# Nanobody designs against the ribosomal processing cysteine protease Prp

An aspartate on a helix of Prp, the target, sat in the middle of this site, with a hydrophobic patch on one side and charged residues on the other. None of the binding calls below rests on an affinity measurement: structures and outcomes alike are predictions.

Target sequence: MIHIMIAVDTDGNLRSLKAEGHSMSAAKGSNIICAAVSAQLRSVVRVLQNGIGLKSLVSADRDGLLELSVETEDGENRWLTGVTDVLLAGLIEIERENPRECSIKLVKIE

Starting nanobody: QVQLQESGGGLVQPGGSLRLSCAASGTDIDSNSMGWYRQAPGKERELVASIIGGIVILYAESVEGRFTISRDNVKNTLYLQMNSLKPEDTAMYYCRDRYDRSWGQGTQVTVSS

Predicted structure:
């Protein structure tokens, strides 16, 4: 099972993400789900690393752990809001269609 | 120019229900990323529920299972159905387009025995 914890600020915009695990199923459906999650996360990471007005840190290891943090330099950033919305919409749909393979937990950062 | 007007707040006992309304003009809300936010005394404003891109619904963990966001595109109105209300739900509630930086007056919800 893939576990994704997404921390958002009080406006609902992405501040950090921690993704770990992989599908426990050996069926071909589980490979597709891991690929979908991985593609979504990699796209978000690449966009955030090049985002104007953002500072981001990314860490990935061989044990299937991905950590991301992002901060805005100047208050609200509508570009980050857009990236957050795409990320949440994609991952929440994957979880709804595959609740045994993917779990999303949304938390508020202090 | 987009205008949003919140209504439906009030005083209610713990365990009670309220339905908040957000009448929109100057835009159609059917495809917008709309949300409900709240601010309790002495706390920062927080996202409670949203419809992302008019399709994907998201709730704060503290209200999931108790609150339901919905809309009526004919009336161009966003709703928040609040059930099983608790004292900690006491706050000023606002509706907002997620990309709009302005805030309206809001509608007060008070949950008290």
């Amino acid at each position: 099972m893939i576990h994704i914890m997404i921390a958002v600020d009080t406006d609902g915009n992405l501040r950090s993400l921690k993704a770990e695990g992989h599908s426990m199923s050996a069926a071909k459906g589980s490979n597709i789900i891991c690929a979908a999650v991985s593609a979504q996360l990699r796209s978000v990471v690449r966009v955030l690393q090049n985002g104007i007005g953002l500072k981001s840190l990314v860490s990935a290891d061989r044990d299937g752990l991905l950590e991301l943090s992002v901060e805005t330099e100047d208050g609200e950033n509508r570009w980050l809001t857009g990236v957050t919305d795409v990320l949440l919409a994609g991952l929440i749909e994957i979880e709804r269609e595959n609740p045994r393979e993917c779990s999303i937990k949304l938390v508020k950062i202090e | 120019q987009v205008q949003l007007q919140e209504s439906g707040g009030g005083l209610v006992q713990p365990g009670g229900s309220l339905r908040l309304s957000c009448a929109a003009s100057g835009t159609d809300i059917d495809s917008n990323s709309m949300g409900w936010y709240r601010q309790a005394p002495g706390k920062e404003r927080e996202l409670v529920a949203s419809i992302i891109g008019g399709i994907v619904i998201l709730y704060a963990e503290s209200v999931e299972g108790r609150f339901t966001i919905s809309r009526d595109n004919v009336k161009n109105t966003l709703y928040l159905q609040m059930n099983s209300l608790k004292p900690e739900d006491t706050a000023m509630y606002y509706c907002r387009d997620r990309y709009d930086r302005s805030w309206g007056q809001g509608t007060q919800v008070t949950v008290s025995s």

Numbering is sequential along each chain, not by an antibody scheme. Every mutation was made in the binder, on the best design so far, called the parent.

## 1. Phenylalanine in place of Tyr99

Tyr99 in CDR3 lay against the target's Thr81 and Gly82, and hydrogen-bonded to Asp85 and, through backbone, to Arg78. In terms of predicted binding, phenylalanine was about level with the parent, which was kept. The ring held its contacts and also met Arg78, so the lost bond to Asp85 seemed dispensable.

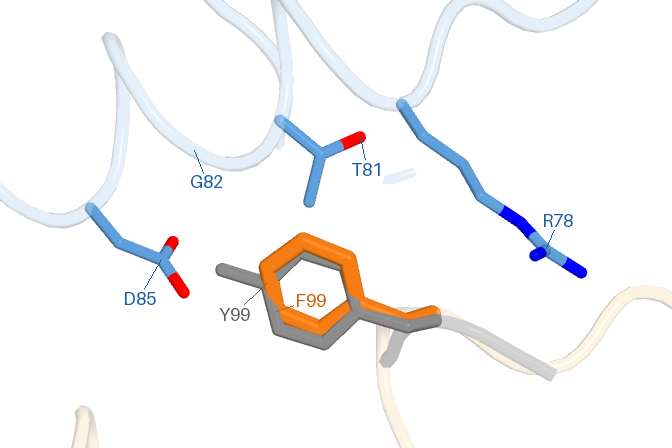
Phenylalanine (orange) in place of Tyr99 (gray), with target Arg78, Thr81, Gly82 and Asp85 (blue). Throughout, dashed lines are the polar contacts of just the one model drawn; the text follows the consensus of the predictions, so the two can differ.

## 2. Aspartate in place of Leu58

Framework residue Leu58 rested on the target's Leu88, Ile92 and Leu106. The computed call for aspartate was worse. No reliable pose emerged, probably because burying a carboxylate among hydrocarbon side chains is costly.

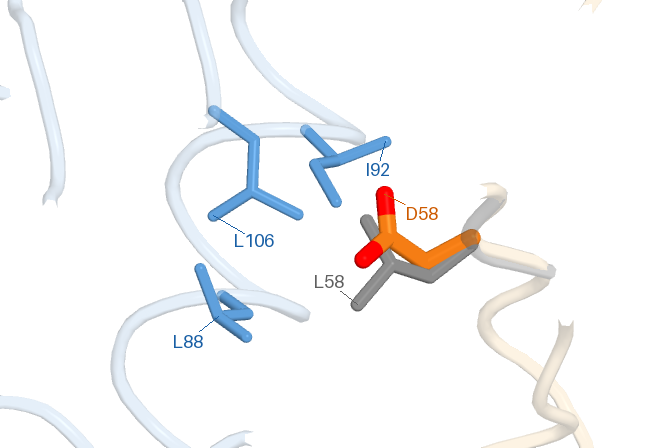
Aspartate in place of Leu58, laid onto the parent's pose, with target Leu88, Ile92 and Leu106.

## 3. Methionine in place of Arg101

Arg101 in CDR3 formed a salt bridge with the target's Glu76 but lay near the like charge of Arg78. Methionine had little effect on modelled binding and was not adopted. It lay against both residues, and losing an attraction and a repulsion together may have evened out.

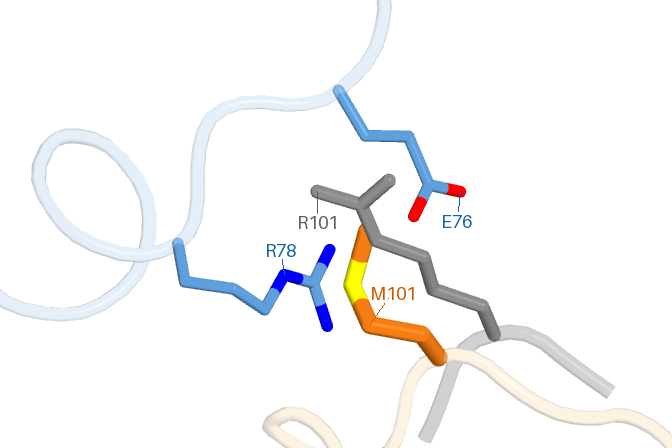
Methionine in place of Arg101, with target Glu76 and Arg78.

## 4. Lysine in place of Ser33, tryptophan in place of Ile57

Ser33 in CDR1 hydrogen-bonded to the target's Asp85, while Ile57 in CDR2 had no steady contact. The pair's expected effect on affinity was detrimental. The binder could not be placed with confidence. Either larger side chain might have crowded the interface, but neither was tested alone.

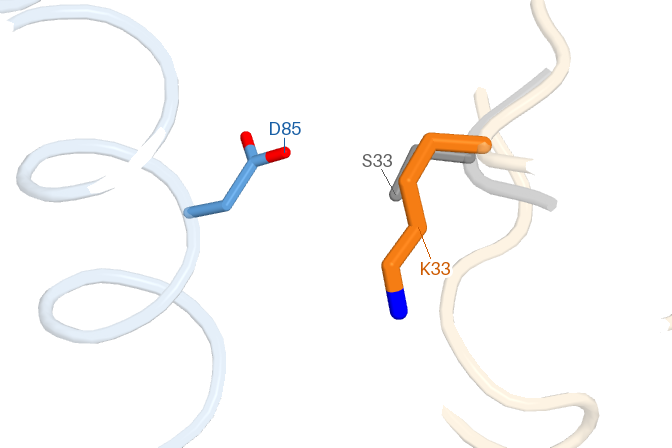
Lysine in place of Ser33, laid onto the parent's pose, with target Asp85.

## 5. Proline in place of Val56

Val56 in CDR2 leaned on the target's Ala89 and Ile92. With proline, predicted affinity was raised greatly, and this design became the parent.

Proline itself only grazed Ile92, but contacts shifted around it. The binder's Ile57 now lay on the target's Leu88, Ala89 and Ile92, and its Tyr37 and Leu47 gained contacts with Asp11. Binder Ile52 left Leu88, and binder Arg98 lost its hydrogen bonds to Gly12 and Asn13. Proline restricts the backbone, so it may have set CDR2 in a better-fitting shape.

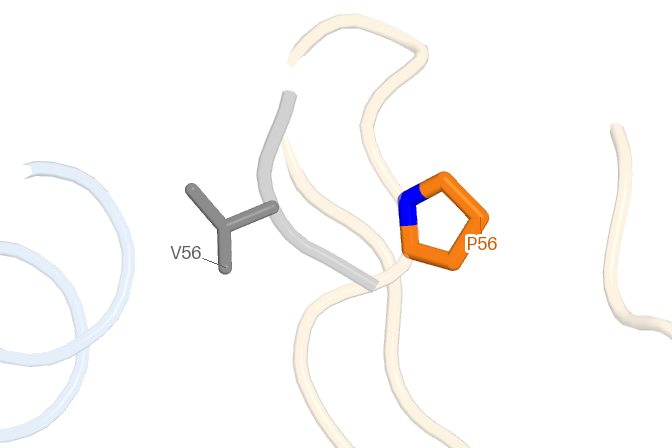
Proline in place of Val56, with the old binder laid onto the new pose and no target residue close enough to draw.

## 6. Threonine in place of Leu58

Leu58 now touched the target's Val8, Gly12, Leu88 and Leu106. Modelled binding for the threonine variant seemed weaker than for the parent. Only the Leu106 contact survived, suggesting that a shorter, more polar side chain could not cover this hydrophobic patch.

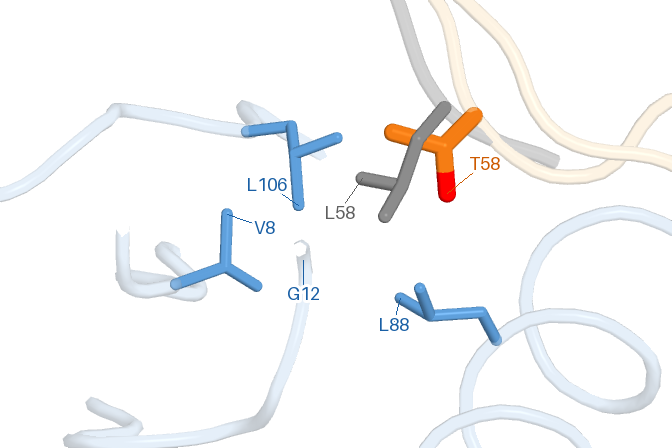
Threonine in place of Leu58, with target Val8, Gly12, Leu88 and Leu106.

## 7. Tyrosine in place of Ile57

Ile57 sat against Leu88, Ala89 and Ile92 of the target's helix. For predicted binding, tyrosine was a large step backward. It gave no dependable pose, perhaps because the ring was too bulky for a position so close to the helix.

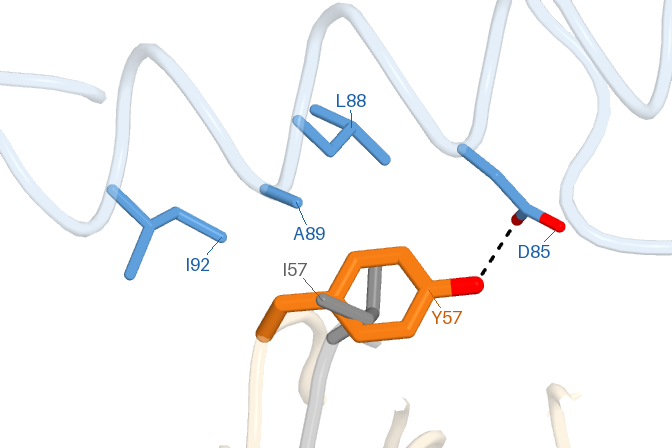
Tyrosine in place of Ile57, with target Asp85, Leu88, Ala89 and Ile92.

## 8. Glutamine in place of Tyr99

In this parent, Tyr99 lay on the target's Thr81 and Asp85, hydrogen-bonded to the latter, and kept its backbone bond to Arg78. Glutamine drew a computed call of worse. It retained only the backbone bond, although binder Arg98 regained its bond to target Asn13. Since phenylalanine had been tolerated earlier, the missing ring was the likely cause.

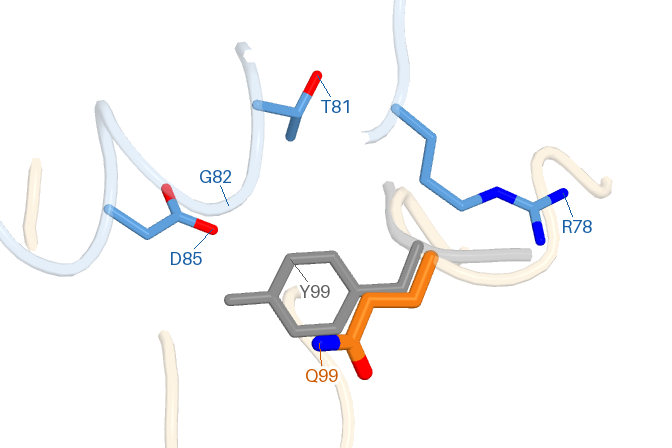
Glutamine in place of Tyr99, with target Arg78, Thr81, Gly82 and Asp85.

## 9. Histidine in place of Arg98

Arg98 in CDR3 hydrogen-bonded to the backbone of target Asp11, lay on Thr81 and formed a salt bridge with Asp85. Histidine was predicted to weaken binding severely. The pose became uncertain. Being shorter and mostly uncharged, histidine probably could not link the target's loop and helix as arginine had.

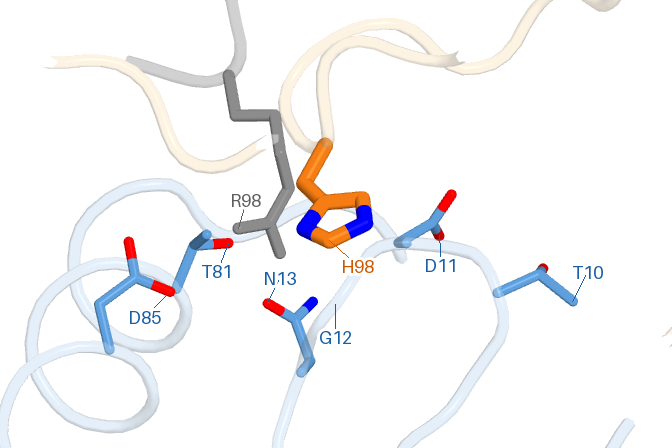
Histidine in place of Arg98, with target Thr10 to Asn13, Thr81 and Asp85.

## 10. Serine in place of Leu58, leucine in place of Arg98

Leu58 covered the target's hydrophobic patch around Leu88 and Leu106, and Arg98 linked its Asp11 and Asp85. The expected effect on affinity was strongly detrimental. No trustworthy pose was found. Serine offers little nonpolar surface and leucine cannot form a salt bridge, so both may have contributed, in unknown shares.

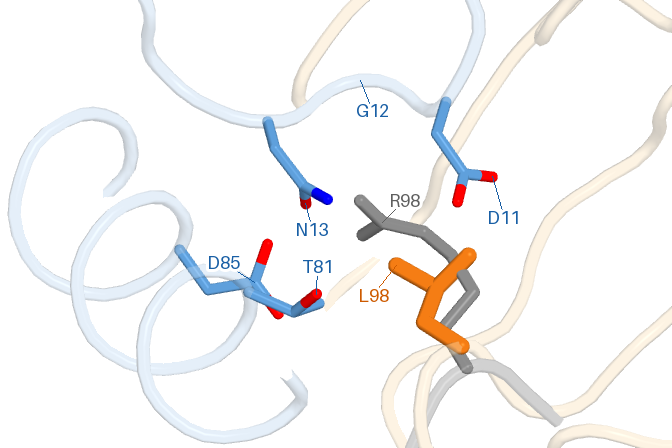
Leucine in place of Arg98, laid onto the parent's pose, with target Asp11, Gly12, Asn13, Thr81 and Asp85.

## 11. Glutamate in place of Tyr99

The ring of Tyr99 rested on the target's Thr81 and Asp85. With glutamate, predicted affinity was lowered sharply. The binder found no settled position, plausibly because the mutation removed the ring and also brought negative charge near Asp85.

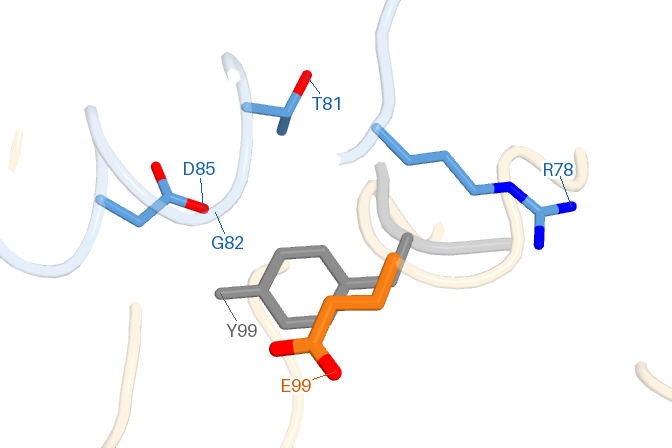
Glutamate in place of Tyr99, with target Arg78, Thr81, Gly82 and Asp85.

## 12. Arginine in place of Tyr99

Tyr99 met the target's helix between Arg78 and Asp85. Computed binding for the arginine variant seemed far weaker than for the parent. Again there was no reliable pose, although arginine could in principle pair with Asp85. With both charges and glutamine faring poorly, the position appeared to favor a flat, uncharged ring.

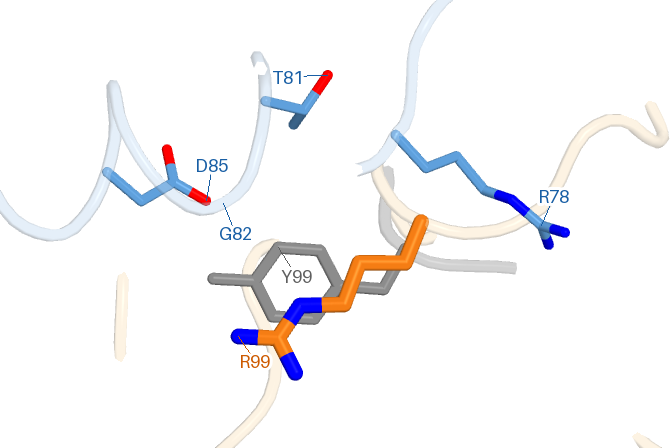
Arginine in place of Tyr99, with target Arg78, Thr81, Gly82 and Asp85.

## 13. Aspartate in place of Arg96

The binder's Arg96, in CDR3, formed salt bridges with the target's Asp11 and Glu76. In terms of modelled binding, aspartate was a step backward. It made no lasting contact, as might be expected of an acid facing acids. Binder Asp100 gained a salt bridge with target Arg78, and binder Arg101 no longer lay near that residue, but this evidently did not compensate.

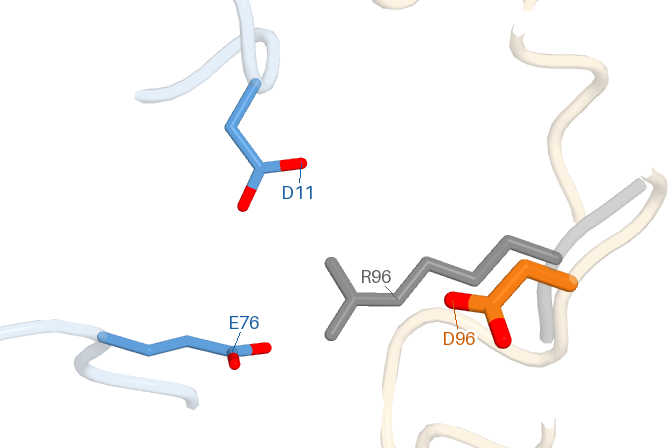
Aspartate in place of binder Arg96, with target Asp11 and Glu76.

## 14. Alanine in place of Ile52, leucine in place of Ile57

In CDR2, Ile52 only brushed the target's Asp85, while Ile57 lay on Leu88, Ala89 and Ile92. The computed call was better, and the double mutant became the parent.

Ala52 remained marginal. Leu57 met Asp85, Leu88 and Ala89, and binder Tyr99 gained contact with target Gly82. A smaller residue beside a differently branched one may have let the loop settle on the helix, but neither mutation could be credited alone.

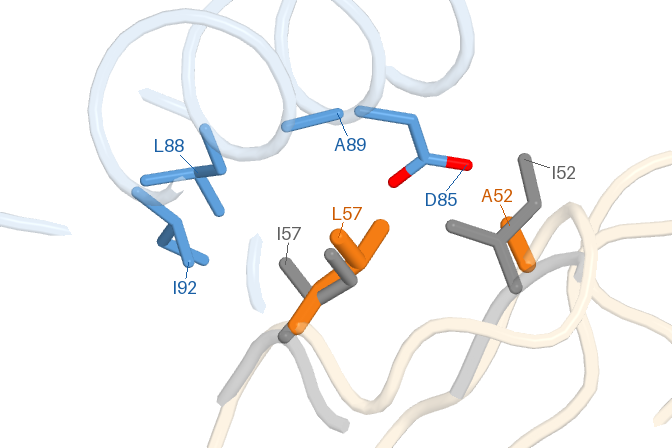
Alanine in place of Ile52 and leucine in place of Ile57, with target Asp85, Leu88, Ala89 and Ile92.

## 15. Glycine in place of Arg101

Arg101 still paired with the target's Glu76 and lay close to its Arg78. Glycine improved predicted binding and was carried forward.

It scarcely reached Arg78, while binder Tyr99 regained packing on target Asp85 and binder Arg96 came near the like charge of Arg78. Methionine had also removed the charge, without benefit in an earlier parent, so glycine's small size or flexibility may have mattered. The contacts did not settle this.

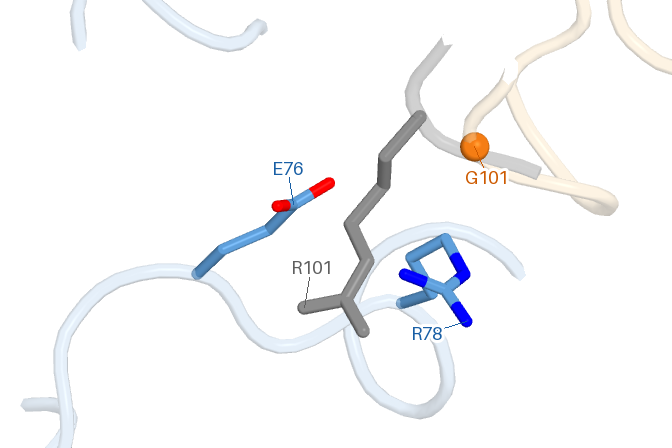
Glycine in place of Arg101, with target Glu76 and Arg78.

## 16. Lysine in place of Ile55

Ile55 in CDR2 skimmed the target's Ile92, Glu93 and Arg96. No real effect on affinity was expected from lysine, and the parent stayed. Lysine formed a salt bridge with Glu93 but approached the target's Arg96, so attraction and repulsion may have cancelled.

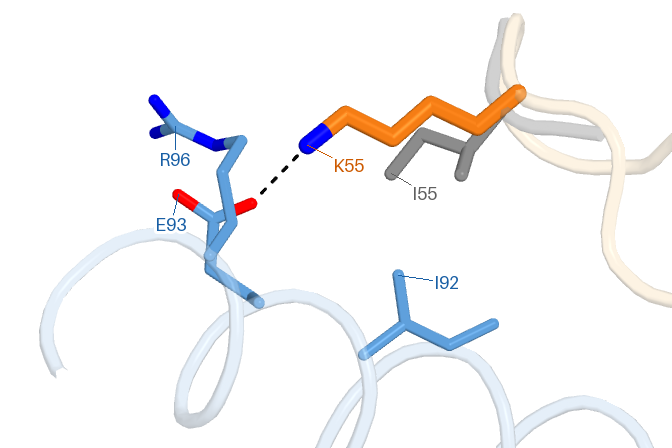
Lysine in place of Ile55, with target Ile92, Glu93 and Arg96.

## 17. Valine in place of Ala52

Ala52 made only glancing contact with the target's Asp85. With valine, predicted affinity was essentially neither raised nor lowered, and alanine was retained. Valine pressed on Asp85 while binder Leu57 lost contact with target Leu88, apparently an even trade.

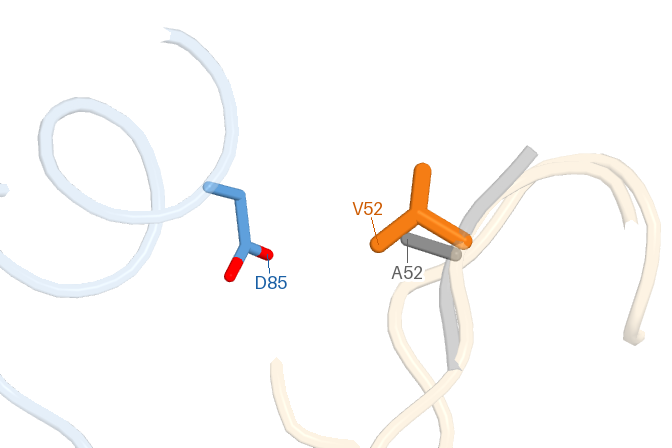
Valine in place of Ala52, with target Asp85.

## The resulting nanobody

Design 15 was the best overall, carrying Ala52, Pro56, Leu57 and Gly101. It was predicted to bind far better than the starting nanobody, although its modelled interface was only moderately confident.

Final sequence: QVQLQESGGGLVQPGGSLRLSCAASGTDIDSNSMGWYRQAPGKERELVASIAGGIPLLYAESVEGRFTISRDNVKNTLYLQMNSLKPEDTAMYYCRDRYDGSWGQGTQVTVSS

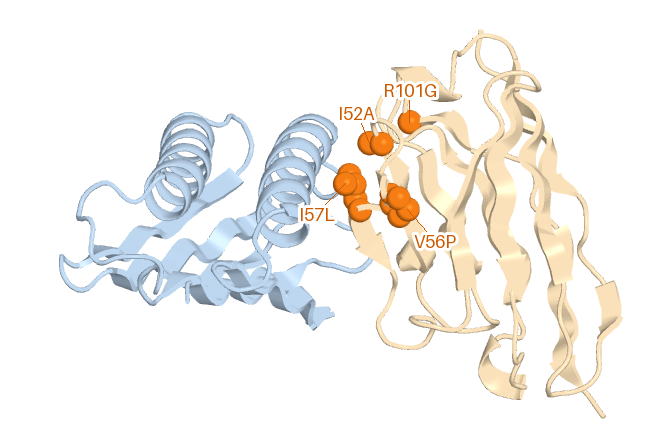
The final complex, with the target pale blue, the binder pale orange and the side chains that differ from the start as orange spheres.

## What Prp wants from a binder

At the target's acidic residues, the predictions favored binder Arg98, linking the Asp11 backbone to Asp85, and binder Arg96, facing Glu76. They favored an aromatic ring at binder position 99 against the helix, with the hydroxyl apparently optional. On the hydrophobic side, they favored Leu58 over the target's Leu88 and Leu106, and an aliphatic residue at binder position 57.

Binder Pro56 brought the largest predicted gain and Gly101 a further one, although both hardly touched the target, which suggests that loop shape mattered. Positions 52 and 55 tolerated the modest changes tried. Binder Tyr37, Glu46 and Leu47 held the target's Thr10, Asp11 and Lys108, but were never varied.

The predictions argued against short polar residues at binder position 58, a bulky ring at 57, glutamine or a charge at 99, and giving up the arginine at 96 or 98.